Designing a minibinder against a YlbF family regulator

The site on this YlbF family regulator from Clostridia posed a problem of mixed chemistry. Its helices placed methionine, valine and aromatic side chains among glutamines, serines and charged groups. A binder had to cover the nonpolar patches without leaving their polar neighbours buried and short of hydrogen bonds.

Target sequence: MNYDALRALEQSLRDSREVLEYKRLKELVEENETTRALIKEHKRLQMLVQMSSMAGQRVPEEEMQRFQQISSLLYAGTDTSRYLVAEMRLQQVMADIYNAINQASGLSLELPGLS

Starting binder, a minibinder of 81 residues: MSLLEELKEIIKNSKHPDIYFDYLIELKDILKGYKKGDDSPFEKIEKLLADVREKVEDDDDDDLALFYVAVDILLIKLISQ

The two are predicted to dock like this:
């Protein structure tokens, strides 16, 4: 296996707008400890909503209320809102890379957070 | 009930339905035109959020909070495809 192409991909990601913007916004918003905690809980809740939707299940009422409260707080802030959108955009880039690798190899792996 | 129908129900009882109605139409168009690998959905949503904040900056609006939740659900659906 020639790993020069892997090193080129790493460099392309490191220099990409998507990664640079995500890292900048993450550093900016996580300076505040309360904001950092809200983002962590929001990510847990987003994953819960995503998994429930895939399984055809409802999100428990208490968890949905927490999701609504935290989402409104984060999207009301300019920097926190930009961070959330930048994270989702980067997640899409990572999914595209993962799918391309699977198609090229014929290997079908189910990895947490990438399916 | 679809995500767009849920959004419509939220907006119909808002204090400023004319403001959020245009944004609901834009969200609907994003969902209809969604394509994997297209940066346009994320840029459109980011611009929409910036525009909303500019137009309702001083408003303690509960309907704005529900609108933000609708955007969050849209983003989840976009990355789940």

Every structure here, and every gain, loss or tie, was calculated rather than measured. Each variant carried one swap and was compared with the template, the best design up to that point.

1. F42Y added a hydroxyl to a ring on the binder's third helix that packed against target V85, M88, R89 and Q92. Computed binding went down. The variant had no reliable pose, so its contacts were unknown, but the hydroxyl may have been costly to bury without a partner.

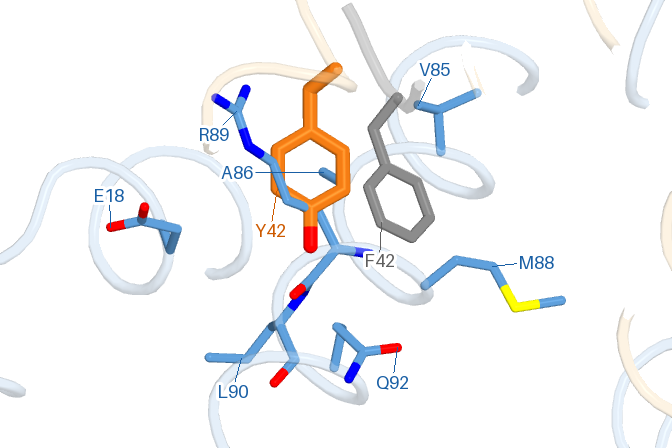
F42Y overlaid on the template's pose near target V85, M88, R89 and Q92, with the old side chain gray, the new one orange and target residues blue. Only one of the repeated predictions is pictured each time, with dashes for its possible hydrogen bonds; a bond that most other predictions lack is treated as absent in the text.

2. On the binder's fourth helix, Y68 lay against target S72, Y75 and A76. The swap Y68E was expected to hurt badly. No trustworthy pose emerged. Glutamate probably failed to replace the ring's broad packing surface, and it brought a charge to an uncharged patch.

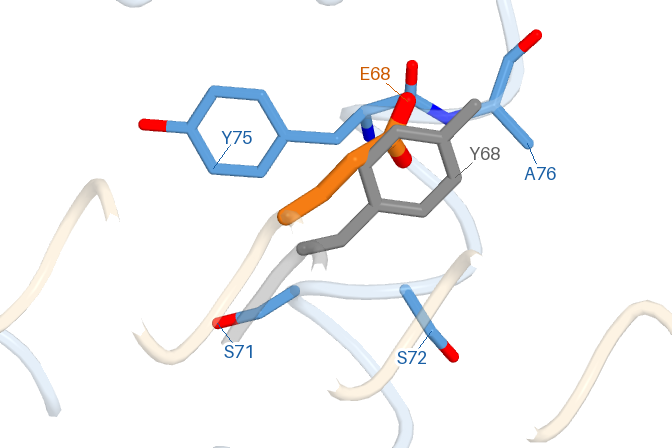
Y68E overlaid on the template's pose beside target S71, S72, Y75 and A76.

3. I73F put an aromatic ring on the fourth helix, where isoleucine had only grazed target F67. Computed binding stayed about level, and the swap was not kept. The ring found no lasting contact with the target, although binder R53 gained packing on target A76. A nearby aromatic residue was apparently not enough to make ring stacking happen.

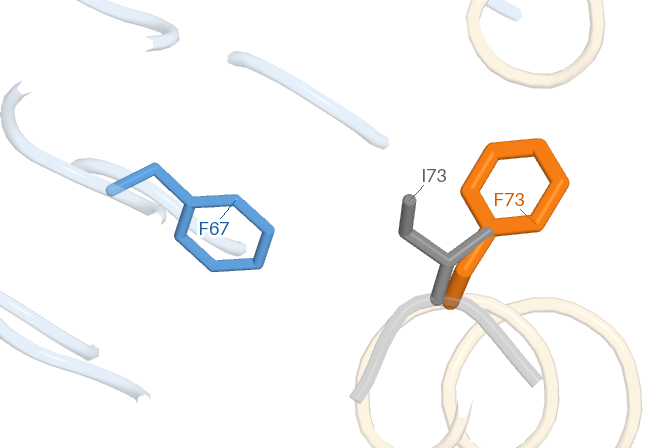
I73F and target F67.

4. K77S shortened a fourth-helix lysine that had no stable contact with the target. The swap was expected to help, and this variant became the template. Serine made no stable contact either, while binder E46 began packing on target V85. The contacts did not clearly explain the gain, which may have come indirectly from how the helices settled.

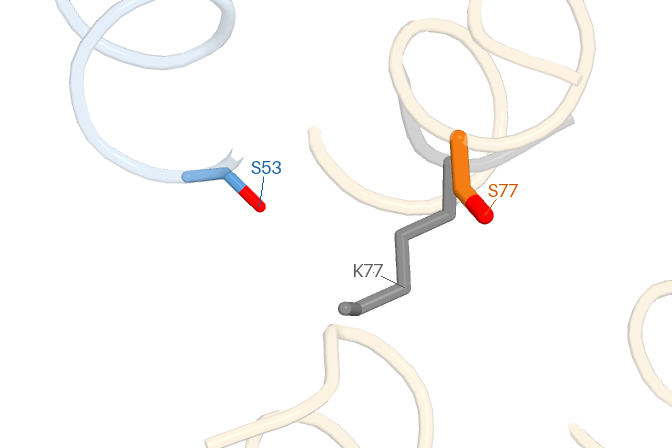
K77S and target S53.

5. Next along that helix, L78 only brushed target Q92. Replacing it through L78S left computed binding essentially unchanged, so leucine stayed. Serine brushed the same glutamine. Elsewhere, binder Y34 and K36 reached target D96, and binder D39 formed a salt bridge with target R17, yet these additions brought no net benefit.

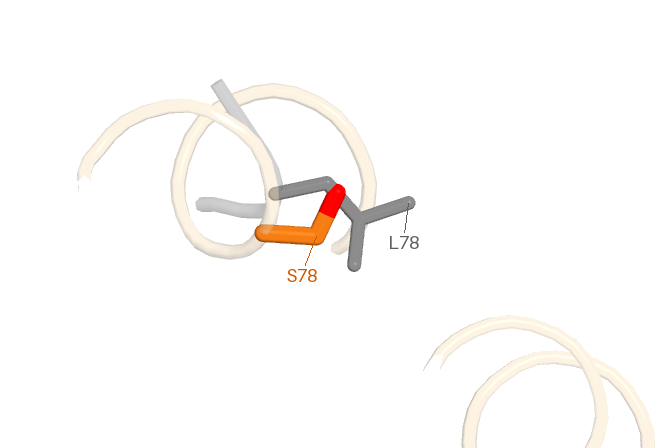
L78S, with no target residue near enough to be drawn.

6. F42L exchanged the binder ring resting on target V85, M88, R89 and Q92 for a branched aliphatic side chain. Computed binding fell steeply, and the variant could not be placed with confidence. Hydrophobicity alone seemed insufficient here, perhaps because leucine was too small to span the patch.

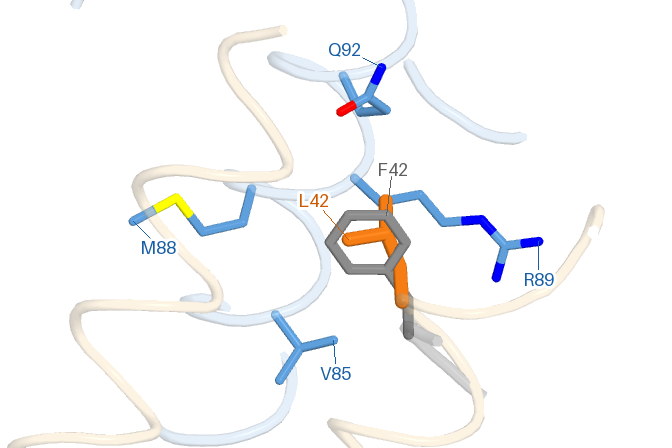
F42L overlaid on the template's pose among target V85, M88, R89 and Q92.

7. D39E lengthened an acidic side chain on the third helix that had no persistent target contact. This swap was expected to hurt. Glutamate also lacked a persistent contact, leaving the loss unexplained by the interface.

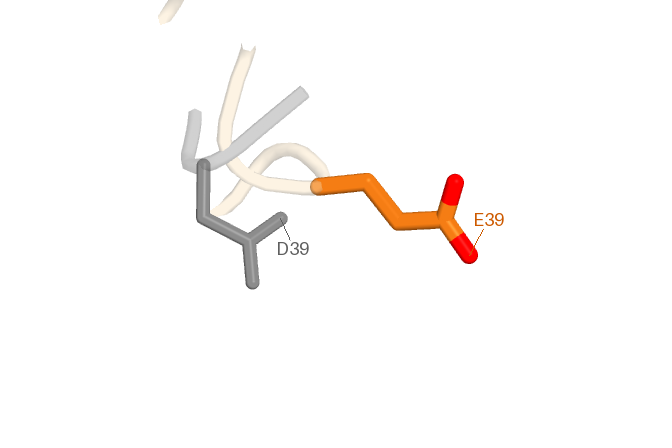
D39E, with the old binder overlaid on the new pose and no target residue near enough to be drawn.

8. From the third helix, binder R53 hydrogen-bonded to the backbone of target Y75 and to target S81. With R53V, computed binding dropped sharply, and no dependable pose remained. Valine has neither arginine's reach nor its side-chain hydrogen-bond donors, so the swap probably removed a polar anchor.

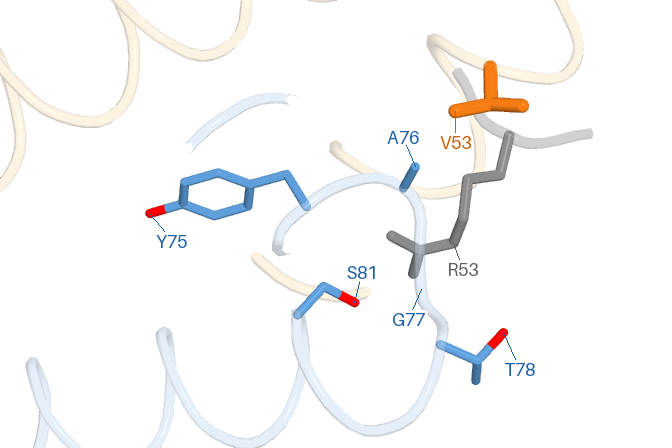
R53V near target Y75, A76, G77, T78 and S81.

9. F42W placed a larger ring system where the binder's phenylalanine met target V85, M88, R89 and Q92. Computed binding went up, and tryptophan joined S77 in the template. It packed on the same residues. Binder Y34 and K36 gained contacts with target D96, and binder L3 with target M64, while binder Y68 lost target A76. Taken with the tyrosine and leucine results, this suggested a patch suited to a broad aromatic face with no hydroxyl at its tip.

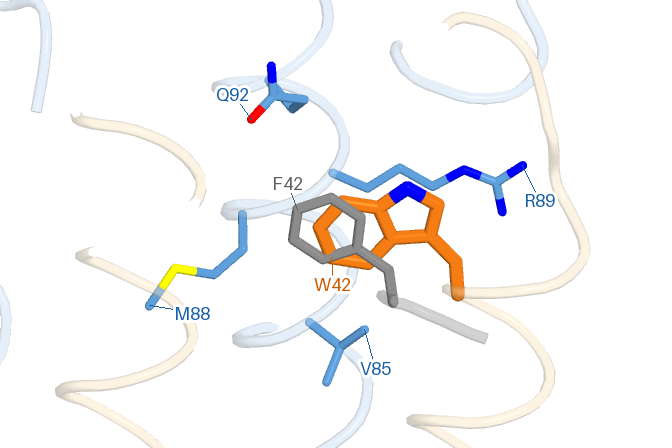
F42W against target V85, M88, R89 and Q92.

10. In a binder loop, K36 now packed against target D96. K36Y was expected to hurt, and lysine was retained. Tyrosine still touched D96, and binder E43 gained a salt bridge with target R17, but binder L3 and V69 lost target M64, and binder L66 lost target Q68. The rigid ring may have shifted the binder's seating at the expense of that more distant packing.

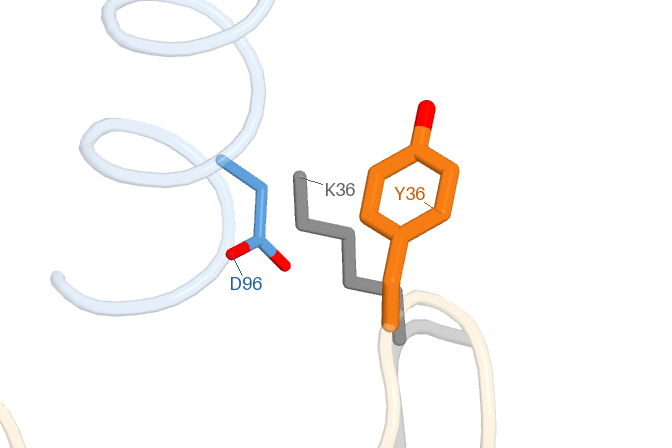
K36Y beside target D96.

11. V69G removed a fourth-helix side chain that packed on target M64, F67 and Q68. Computed binding rose sharply, making this variant the template. Glycine only skimmed target F67, Q68 and S71. Binder I73 now packed on target F67 and binder D39 on target R89, while some packing elsewhere disappeared, including binder W42 on target V85. Glycine usually destabilizes a helix, so a plausible reading was that valine had held the surfaces apart and its removal let them fit better.

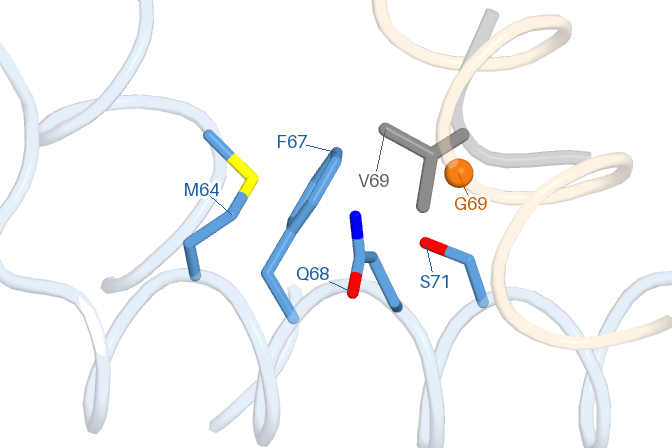
V69G facing target M64, F67, Q68 and S71.

12. One helical turn away, binder D72 hydrogen-bonded to target H42, Q46, S71 and Y75 and packed on F67 and Y75. The swap D72G was expected to hurt severely. Glycine kept only faint contact with F67 and Y75, and the hydrogen bonds vanished. The carboxylate had probably satisfied a cluster of polar groups that became costly to cover without it.

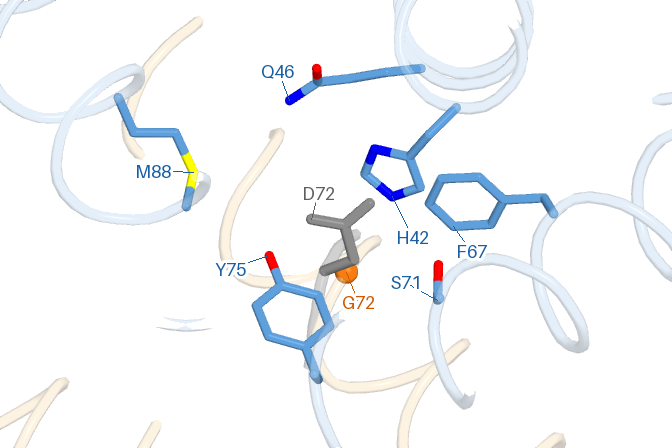
D72G amid target H42, Q46, F67, S71, Y75 and M88.

13. E46N made a third-helix residue resting on target V85 shorter and neutral. Computed binding hardly moved, and the template stood. Asparagine packed on target R82 as well as V85. Binder D39 moved away from the like charge of target E18 but lost target R89, and binder I76 lost target Q50, so gains and losses may have cancelled.

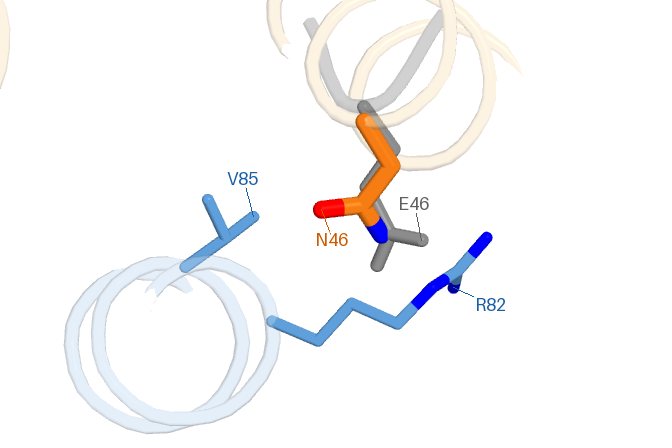
E46N with target R82 and V85.

14. A65 on the binder's fourth helix touched target Q68. A65N was expected neither to help nor to hurt, so alanine remained. Asparagine packed on target Q68 and Q69 without forming a hydrogen bond. This position seemed to have room for a larger side chain but little reward for this one.

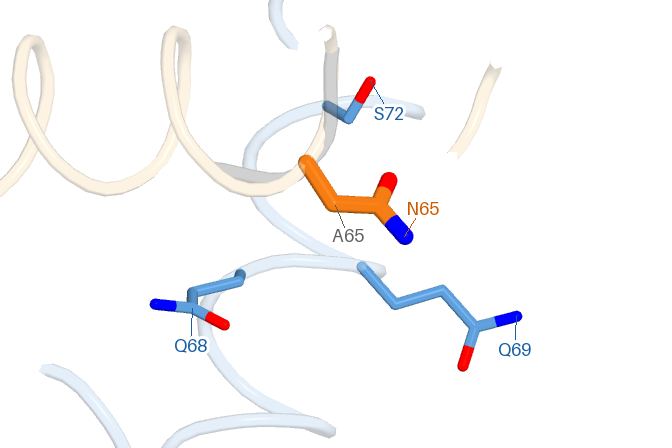
A65N near target Q68, Q69 and S72.

15. K36M replaced the binder's loop lysine, which lay against target D96, with an uncharged chain of similar shape. Computed binding held steady, and the swap was set aside. Methionine kept the D96 contact. The positive charge therefore appeared dispensable, and the earlier loss with tyrosine more likely reflected bulk or rigidity.

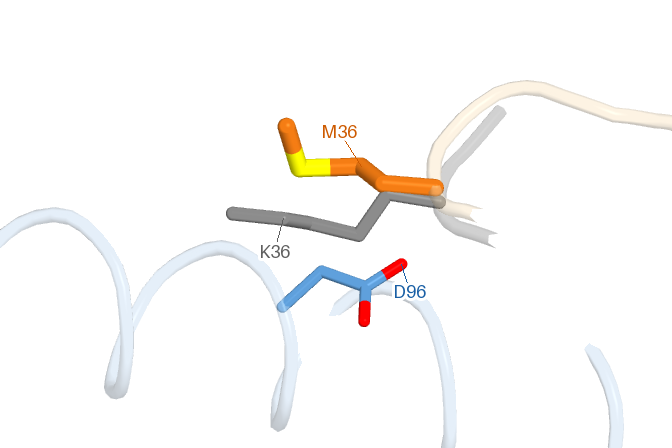
K36M beside target D96.

16. Y68F took the hydroxyl off the binder ring that now packed on target S71, S72 and Y75. Down went computed binding, by a wide margin. Phenylalanine kept S72 and Y75 but lost S71, while binder D39 lost target R89 and binder I76 gained target F67. The hydroxyl may have helped seat the ring among polar neighbours, but it had shown no hydrogen bond, so the contacts did not fully explain so large a drop.

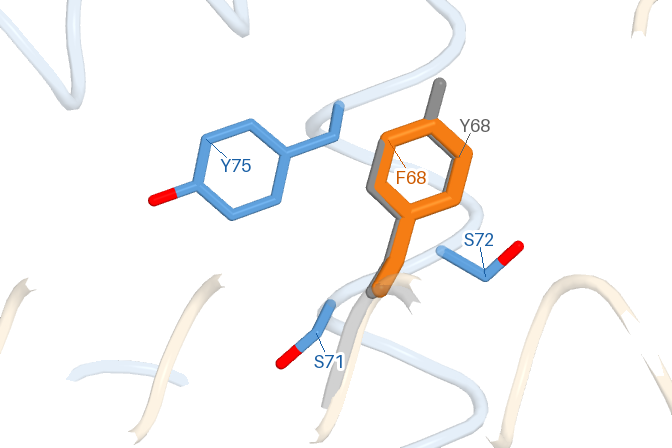
Y68F against target S71, S72 and Y75.

The best design overall was variant 11, which carried K77S, F42W and V69G. Its computed binding was far above that of the starting binder, and its interface was predicted with confidence.

Final sequence: MSLLEELKEIIKNSKHPDIYFDYLIELKDILKGYKKGDDSPWEKIEKLLADVREKVEDDDDDDLALFYGAVDILLISLISQ

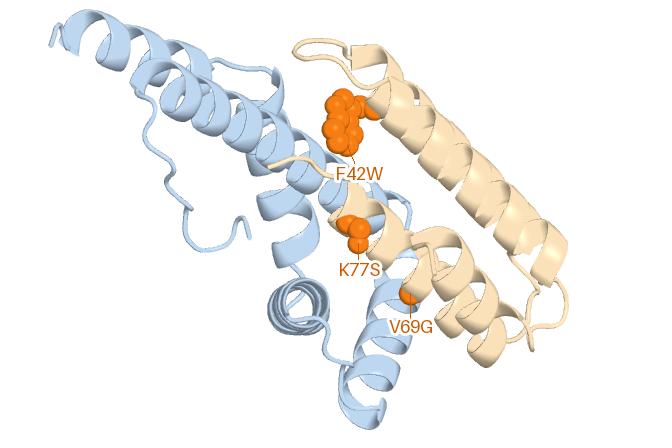
The final complex, with the target pale blue, the binder pale orange and the side chains that differ from the start as orange spheres.

The predictions favored a binder that combined polar anchors with aromatic packing. Binder D72 supplied a carboxylate to target H42, Q46, S71 and Y75, and binder R53 supplied a long hydrogen-bond donor to target S81. Binder position 42 did best with tryptophan over target M88, R89 and Q92, and position 68 with tyrosine against target S71, S72 and Y75. Binder L49, L75 and I79 added nonpolar cover over target Y75 and M88, and binder I76 lay on target Q46 and Q50, though these positions were never varied.

Around that core, the predictions favored glycine over valine at binder position 69 and, for unclear reasons, serine over lysine at 77 and aspartate over glutamate at 39. Position 36 accepted a flexible chain, charged or not, and positions 46, 65, 73 and 78 tolerated the swaps tried. The changes to avoid, on these predictions, were stripping the polar side chains from 53 or 72, putting leucine or tyrosine at 42, replacing the tyrosine at 68 with glutamate or even phenylalanine, and placing a tyrosine ring at 36.